# Binding a strand surface with a nanobody

How can a protein grip a surface made mostly of β-strands, where greasy side chains alternate with charged and polar ones? It must cover the hydrocarbon while finding partners for the polar groups it shields from water. Our target, the bacterial ribosome hibernation promoting factor, poses this problem to a nanobody.

Target sequence: MHIYVNGRNIEITDAIKSYVKEKIGKVANHYDQIQGIEVVLSVIKNPSASGKHVAEVLCKTNSGTIKAEEAAESMYASIDLLADKLDRQVKKLKDKNLGSDKSSIRTEAVEGAEAEKEEETVEE

Starting nanobody: QVQLVESGGGLVQPRGSLRLSCAASGFTLIRYFVSWYRQAPGKEREMVSTISPGDGDTNYSDSVKGRFTISRDNAKNTVYLHMNSLKPEDTAVYYCNAFNYYLDPWGQGTQVTVSS

Modelled complex:
């Protein structure tokens, strides 16, 4: 399992790191085409958003790259939501049989050096 | 400036061996997923092997499993692809890629040709 957990300007406890690897690992185990996953965790200092804890993922697969994020009132809740979103996005990428994209999550086919964090809500 | 430079490609006979190198400058490879990809003429680029940051867990495509080995030398900031039992189907340009959430640099590629 190729999951790397990083914190943006926060310390990541061993408990949170283990939770990420377990929840995201369950999703990743269903898809044998995943090259690697990085999860970036952060906390919003300006709580004008609906959630204070942000979990972001980059998932690189043979078929393309998925970037997704979720925010919630606890880090565990944001990780749960992220795992659900990642699961949907990986299934969509793998299946490719839908023709029309009814889900709003974008799939990136090639990751360049300009990987923007436009969905990040943390300001420093 | 971050940069990846592949080397070690060339012409090799079937069932032969070759070692590719991917040397990084401007960043440390141990903190990145490092992958080898290959692209044959008229085909889509495909992943060959990946080594994970830190502890260096490895992954291989089914087409190369058992024949190719990826490794990392942290002191030289270099990742290798050891290719054994080469087949004409392995003929391609091989690319090194390193990625994390923020960066996804690519090398220029090195040609591997397995003559039939």
């Amino acid at each position: 399992m190729h999951i790397y957990v990083n914190g943006r300007n926060i310390e990541i406890t061993d408990a949170i790191k283990s939770y990420v690897k377990e929840k995201i690992g369950k999703v990743a185990n269903h898809y044998d085409q995943i090259q690697g996953i990085e999860v970036v965790l952060s906390v919003i200092k300006n709580p004008s958003a609906s959630g204070k804890h942000v979990a972001e993922v980059l998932c690189k697969t043979n078929s393309g790259t998925i970037k997704a994020e979720e925010a919630a009132e606890s880090m565990y809740a944001s990780i749960d939501l992220l795992a659900d979103k990642l699961d949907r996005q990986v299934k969509k990428l793998k299946d490719k049989n839908l023709g029309s994209d009814k889900s709003s999550i974008r799939t990136e086919a090639v990751e360049g050096a300009e990987a923007e964090k436009e969905e990040e809500t943390v300001e420093e | 400036q971050v940069q990846l430079v592949e080397s070690g490609g060339g012409l090799v006979q079937p069932r032969g061996s070759l070692r590719l190198s991917c040397a990084a400058s401007g960043f440390t490879l141990i903190r990145y997923f490092v992958s080898w990809y290959r692209q044959a003429p008229g085909k889509e680029r495909e992943m060959v092997s990946t080594i994970s940051p830190g502890d260096g867990d490895t992954n291989y495509s089914d087409s190369v499993k058992g024949r190719f080995t990826i490794s990392r030398d942290n002191a030289k900031n270099t990742v290798y692809l050891h290719m054994n039992s080469l087949k004409p189907e392995d003929t391609a340009v091989y690319y090194c890629n390193a990625f994390n959430y923020y960066l996804d640099p690519w090398g220029q590629g090195t040609q591997v040709t397995v003559s039939s």

Numbering is sequential along each chain. All structures and outcomes here are computed, and none is measured.

At the start, the binder's Phe33, in the CDR1 loop, lies against the target's His2, Tyr4, Gly36 and Ile37, while CDR2 meets His2 and Tyr4. CDR3 covers the area around the target's Leu58, with the binder's Asn97 and Asp104 engaging the target's Lys60. Each trial makes substitutions in the incumbent, the best design so far, and is compared with it.

## Trial 1

With serine in place of the binder's Asn59, predicted affinity goes up. Both versions of this CDR2 residue rest against the target's His2, and the binder shifts, so the contacts offer no clear reason for the gain. Ser59 is carried forward.

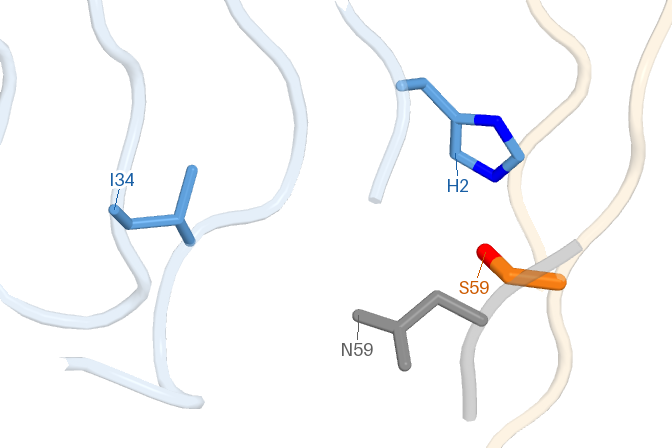
Serine replacing Asn59 near the target's His2 and Ile34, with the old side chain gray, the new one orange and target residues blue. Each close-up shows one of several predicted models, with close polar atoms joined by dashes; the description keeps to bonds found in a majority of the models.

## Trial 2

The variant with tryptophan in place of Phe33 is expected to bind far more weakly than the incumbent. Phenylalanine covers the target's His2, Tyr4, Gly36 and Ile37; with tryptophan, the binder cannot be placed reliably. The larger ring may fit poorly given these neighbours.

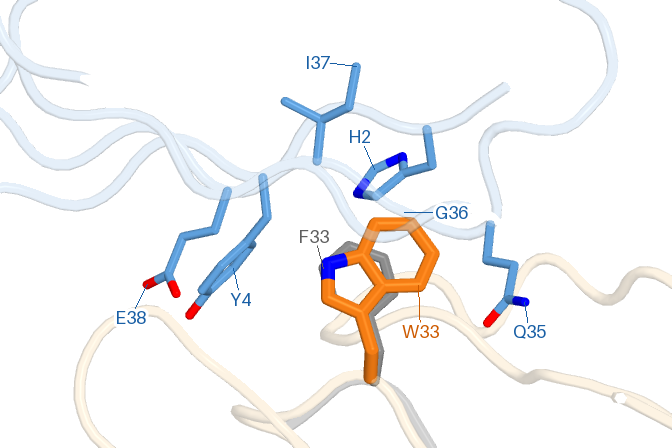
Tryptophan replacing Phe33 near the target's His2, Tyr4 and Gly36.

## Trial 3

Asparagine replaces Arg31, tryptophan Phe33, glutamate Asp55 and tyrosine Leu103. Our model suggests that this set severely hinders recognition. Of the old residues, only Phe33 makes substantial target contact, and no dependable complex emerges. Tryptophan is the natural suspect, having caused a large predicted loss alone.

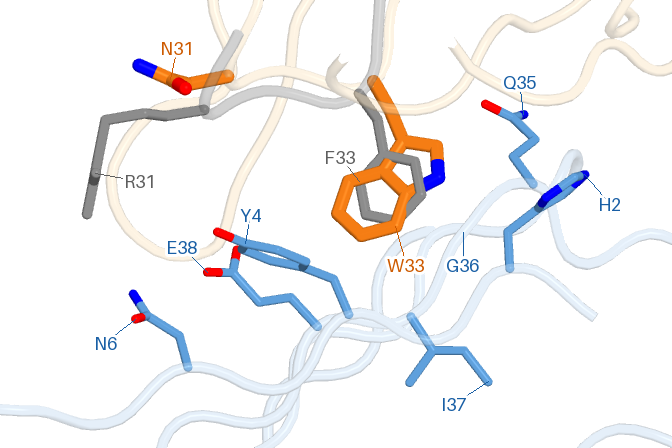
Trp33 and Asn31 with the target's His2, Tyr4 and Asn6.

## Trial 4

With tyrosine in place of Phe33, phenylalanines in place of Ser52 and Pro53, and lysine in place of Asn100, affinity is estimated to be far below the incumbent's. Ser52 hydrogen-bonds to the target's His2, which phenylalanine's side chain cannot do, and Pro53 meets the target's Tyr4. The variant's placement is uncertain, and no single substitution can be blamed.

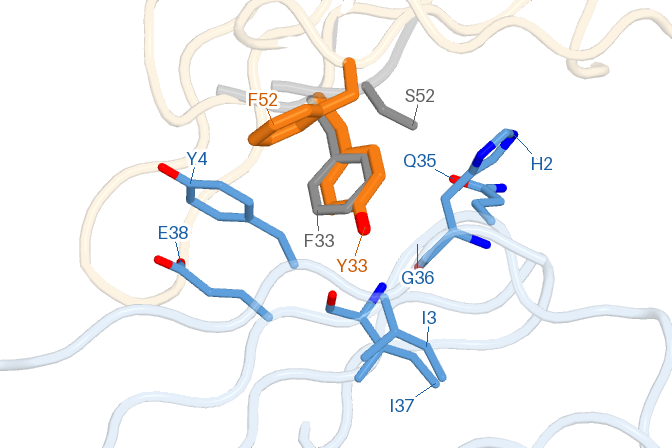
Tyr33 and Phe52, overlaid on the earlier pose, near the target's His2 and Tyr4.

## Trial 5

With histidine in place of Phe33, predicted binding is worse, and no reliable pose appears. A smaller, more polar ring plausibly makes a poorer cover for the target's Tyr4, Gly36 and Ile37.

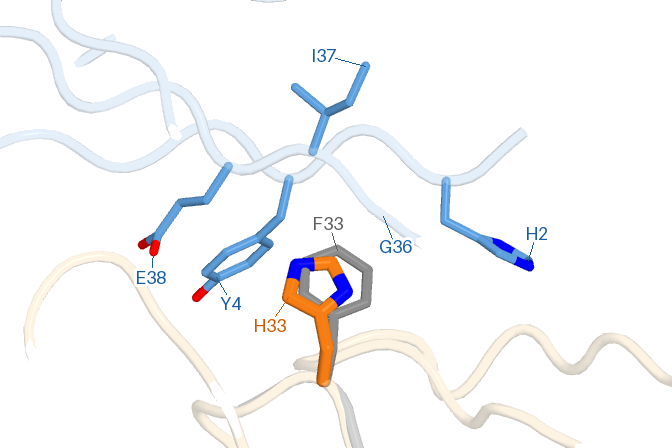
Histidine replacing Phe33, overlaid on the earlier pose, near the target's Tyr4, Gly36 and Ile37.

## Trial 6

Arginine in place of Ser52 underperforms the incumbent in the prediction. The compact serine hydrogen-bonds to the target's His2. A long, charged side chain may be hard to accommodate there, although the new geometry is too uncertain to confirm this.

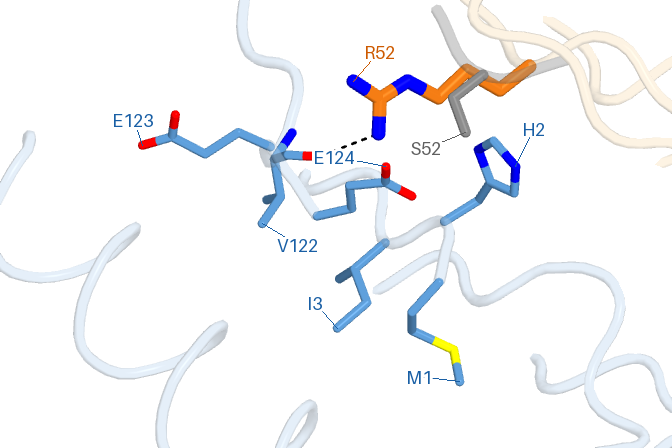
Arginine replacing Ser52 near the target's Met1, His2 and Ile3.

## Trial 7

Valine replaces Leu29, asparagine Arg31, tryptophan Phe33 and asparagine Ser59. Predicted affinity drops sharply, and the binder finds no convincing pose. The old residues at 29 and 31 contribute little contact, so the likelier causes are tryptophan and the reversal of trial 1.

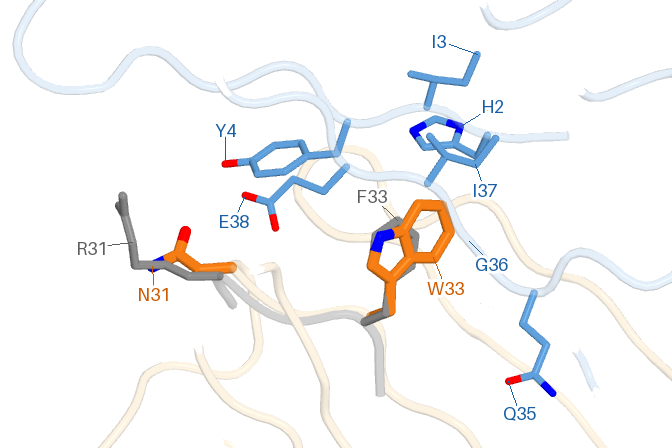
Trp33 and Asn31 with the target's His2, Tyr4 and Ile37.

## Trial 8

The variant with serine in place of Asn100 is predicted to bind more weakly than the incumbent. Either CDR3 residue only grazes the target's Glu38 and Leu58, leaving the loss unexplained. Asparagine might help shape the loop.

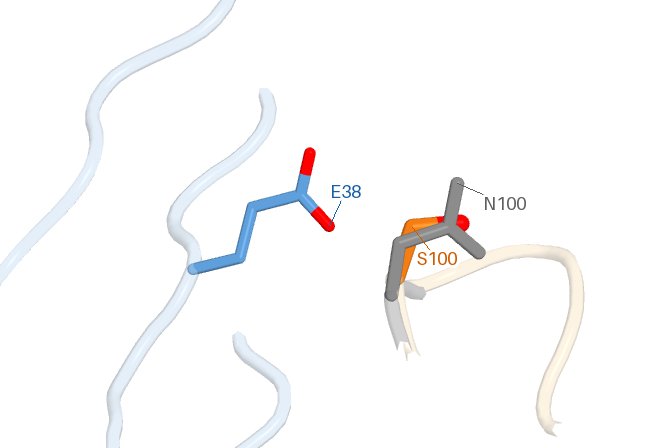
Serine replacing Asn100 near the target's Glu38.

## Trial 9

Glycine replaces Ser52, tyrosine Thr58, valine Ser59 and tryptophan Tyr102. Our model suggests that together they hinder recognition. The binder shifts, and positions 52 and 59 loosen their hold on the target's His2, though Tyr58 gains a backbone hydrogen bond to it. Trp102 leans on the target's Arg8 and Val40 but loses tyrosine's hydrogen bond to Arg8, and the binder's Phe99 leaves the target's Gly36. The new contacts apparently do not repay these losses.

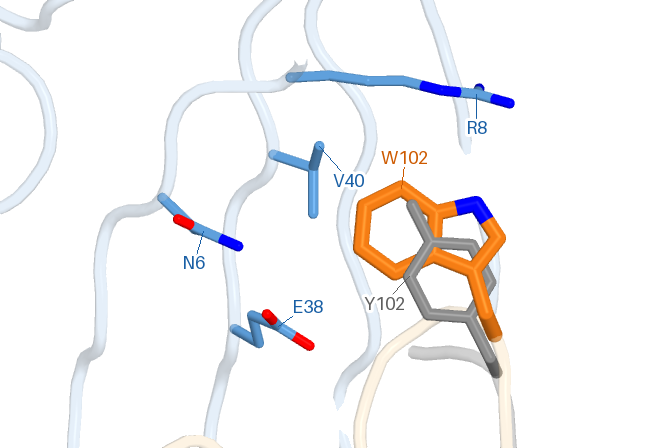
Tryptophan replacing Tyr102 near the target's Arg8 and Val40.

## Trial 10

With arginine in place of Pro53, affinity is estimated to be higher than the incumbent's. Arginine keeps proline's contact with the target's Tyr4 and adds a salt bridge to its Glu38. Having both a hydrocarbon stem and a positive tip probably suits this aromatic and acidic pair. As the binder shifts, its Met47 and Phe99 settle against the target's Gln35, while its Ser52 loses the hydrogen bond to His2. Arg53 is carried forward.

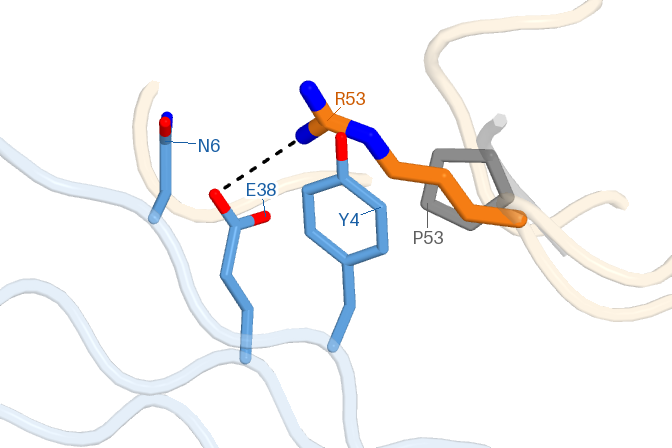
Arginine replacing Pro53 near the target's Tyr4 and Glu38.

## Trial 11

With glutamate in place of Asp57, predicted binding is essentially unaffected. Aspartate makes no lasting contact, and the longer acid merely brushes the target's Met1 and His2. The incumbent keeps Asp57.

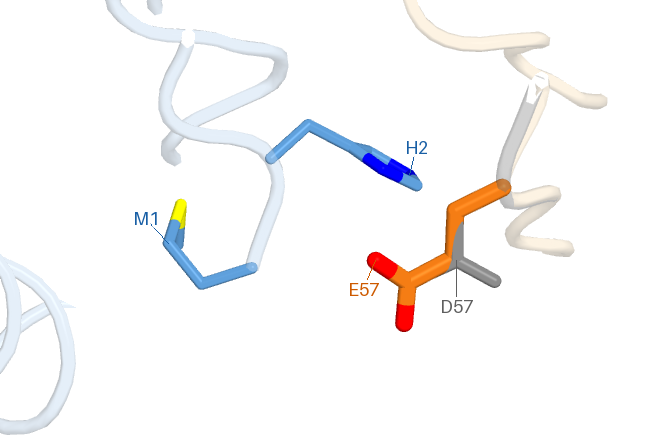
Glutamate replacing Asp57 near the target's Met1 and His2, with the old binder overlaid on the new pose.

## Trial 12

Lysine replaces Gly54, histidine Asp55, methionine Phe99 and phenylalanine Tyr101. The set is predicted to fall far short of the incumbent.

Tyr101 spreads across the target's Glu38, Val40, Glu56, Val57, Leu58 and Lys67, hydrogen-bonding to Glu56 and making backbone hydrogen bonds with Glu38 and Lys67. Phe101, lacking the hydroxyl, retains only Leu58. Met99 trades the target's Gln35 and Gly36 for Thr65 and Lys67, and the shifted binder loses contacts with His2 and Tyr4. New hydrogen bonds to the target's Gly7 and Lys60 seem insufficient compensation, but the substitutions' separate effects are unknown.

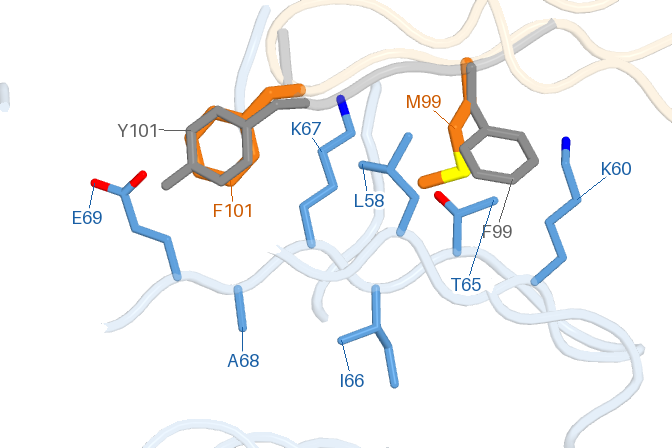
Phe101 and Met99 near the target's Leu58, Lys60 and Lys67, with the old binder overlaid on the new pose.

## Trial 13

Leucine replaces Phe33, glutamate Ser52, glutamine Asn100 and isoleucine Tyr101. Predicted affinity goes down steeply, with no trustworthy pose. Removing the broadly contacting rings at 33 and 101 together is a plausible cause.

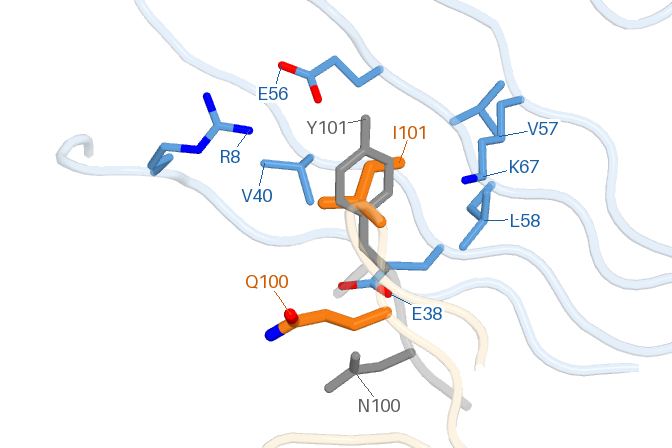
Ile101 and Gln100 with the target's Glu38, Val40 and Leu58.

## Trial 14

Aspartate replaces Ser52, asparagine Asp57, histidine Asn97 and isoleucine Tyr101. This variant is expected to bind far more weakly than the incumbent, and its placement is unresolved. Isoleucine lacks tyrosine's flat face and hydroxyl, but replacing Asn97, which hydrogen-bonds to the target's Lys60, could also matter.

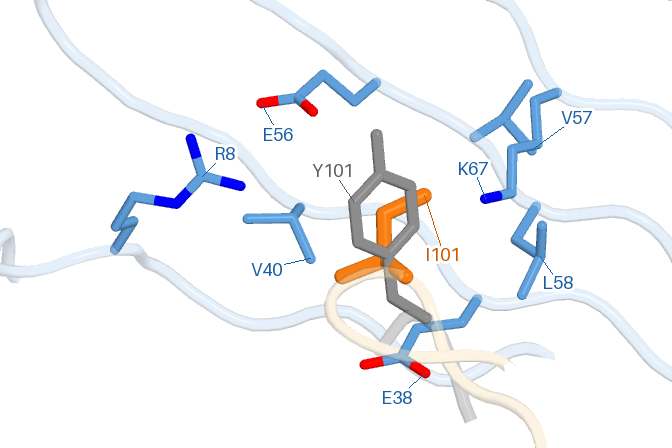
Isoleucine replacing Tyr101 near the target's Val40, Glu56 and Leu58.

## Trial 15

Valine replaces Phe33, serine Thr50, glutamate Asp55 and tryptophan Tyr101. Our model suggests that recognition suffers greatly, and it yields no reliable complex. Thr50 and Asp55 have little or no target contact, so suspicion falls on shrinking the side chain at 33 and losing the hydroxyl at 101.

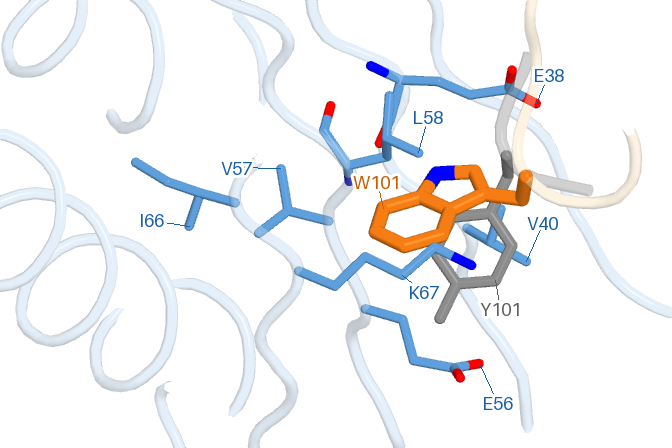
Tryptophan replacing Tyr101, overlaid on the earlier pose, near the target's Val40, Glu56 and Leu58.

## Trial 16

Tryptophan replaces Phe33, aspartate Gly54, asparagine Ser59 and tyrosine Leu103. Affinity is estimated to be higher than the incumbent's.

In a shifted pose, Trp33 keeps the target's Tyr4, Gly36 and Ile37 and exchanges His2 for Glu38. Asp54 lies against Tyr4, which glycine only skimmed. Asn59 just reaches the target's Ile34, and Tyr103 makes no steady contact. The binder's Ser35 also gains a hydrogen bond to the target's Gln35, and its Met47 meets the target's Asn62.

Earlier Trp33 variants all had Pro53 and Gly54, so the new CDR2 residues may permit a pose that accommodates the ring. Credit belongs to the set, and all four substitutions are carried forward.

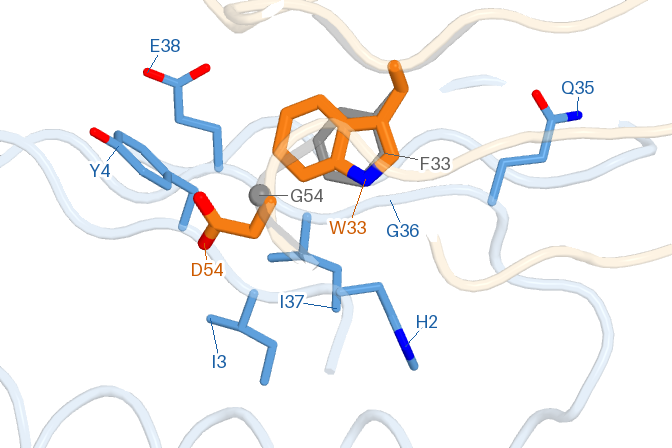
Trp33 and Asp54 near the target's Tyr4, Ile37 and Glu38, with the old binder overlaid on the new pose.

## Trial 17

With alanine in place of Ser52, predicted binding is about the same. Serine now only grazes the target's His2 and Gln35, so its hydroxyl appears dispensable. Alanine nestles against His2 as the pose shifts, with no clear gain. Ser52 stays.

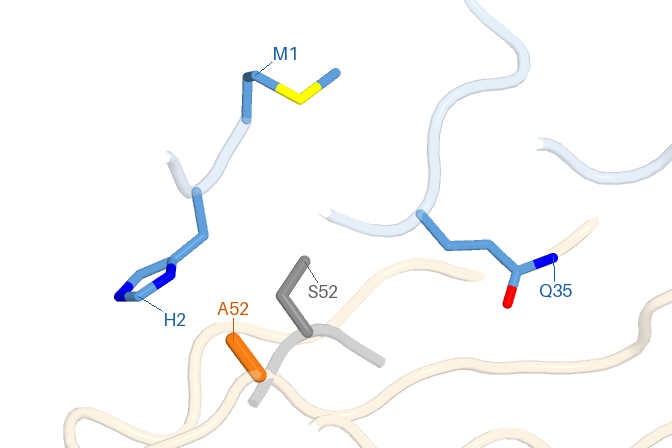
Alanine replacing Ser52 near the target's His2 and Gln35.

## Trial 18

Threonine in place of Asp54 is predicted to underperform the incumbent by a wide margin. The binder shifts, and aspartate's close contact with the target's Tyr4 dwindles to a light touch. Losing the charge or adding a branch near the backbone may disturb CDR2; either way, this isolated change suggests that Asp54 matters.

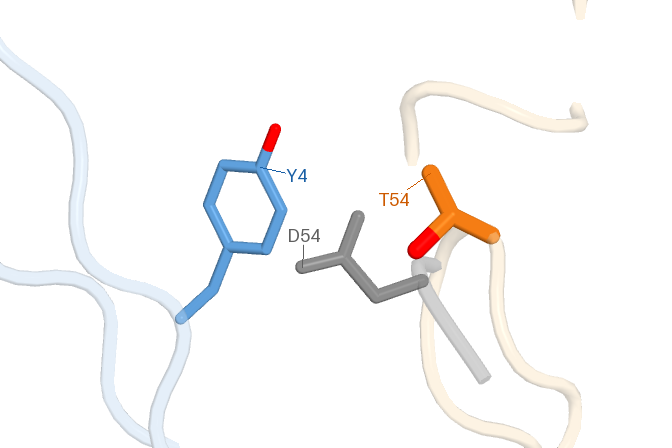
Threonine replacing Asp54 near the target's Tyr4, with the old binder overlaid on the new pose.

## What the target asks of a binder

The best design comes from trial 16. It differs from the start by Trp33, Arg53, Asp54 and Tyr103, with position 59 back to asparagine. Its predicted binding is far better than the starting design's, although confidence in the modelled interface is moderate.

Final nanobody: QVQLVESGGGLVQPRGSLRLSCAASGFTLIRYWVSWYRQAPGKEREMVSTISRDDGDTNYSDSVKGRFTISRDNAKNTVYLHMNSLKPEDTAVYYCNAFNYYYDPWGQGTQVTVSS

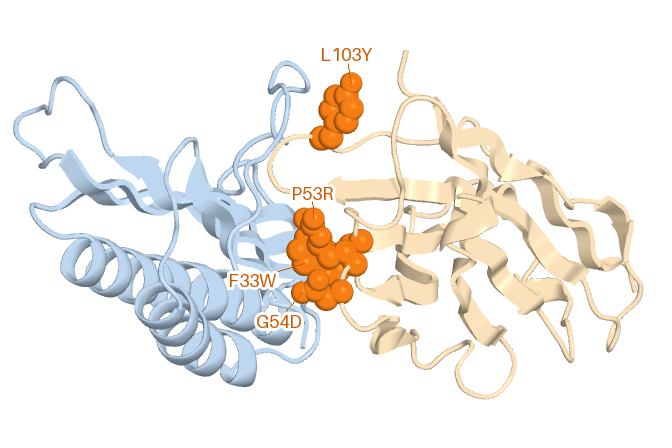
The final complex, with the target pale blue, the binder pale orange and side chains that differ from the start as orange spheres.

The predictions favor a hydrophobic aromatic at binder position 33, over the target's Tyr4, Gly36 and Ile37. Phenylalanine serves alongside Pro53 or Arg53, whereas tryptophan does well only in a set containing Arg53 and Asp54. They favor arginine at 53, linking the target's Tyr4 and Glu38, and aspartate at 54, against Tyr4.

In CDR3, they favor keeping Phe99 and Tyr101 over the target's Leu58, with tyrosine hydrogen-bonding to Glu56, though these positions are changed only in combinations. Polar partners complete the modelled interface: the binder's Asn97 and Asp104 for the target's Lys60, and its Ser35 and Tyr37 for the target's Gln35.

The predictions discourage histidine at 33, threonine at 54, serine at 100 and replacing Tyr101. At 52, they favor a small side chain, serine or alanine, over a bulky or charged one.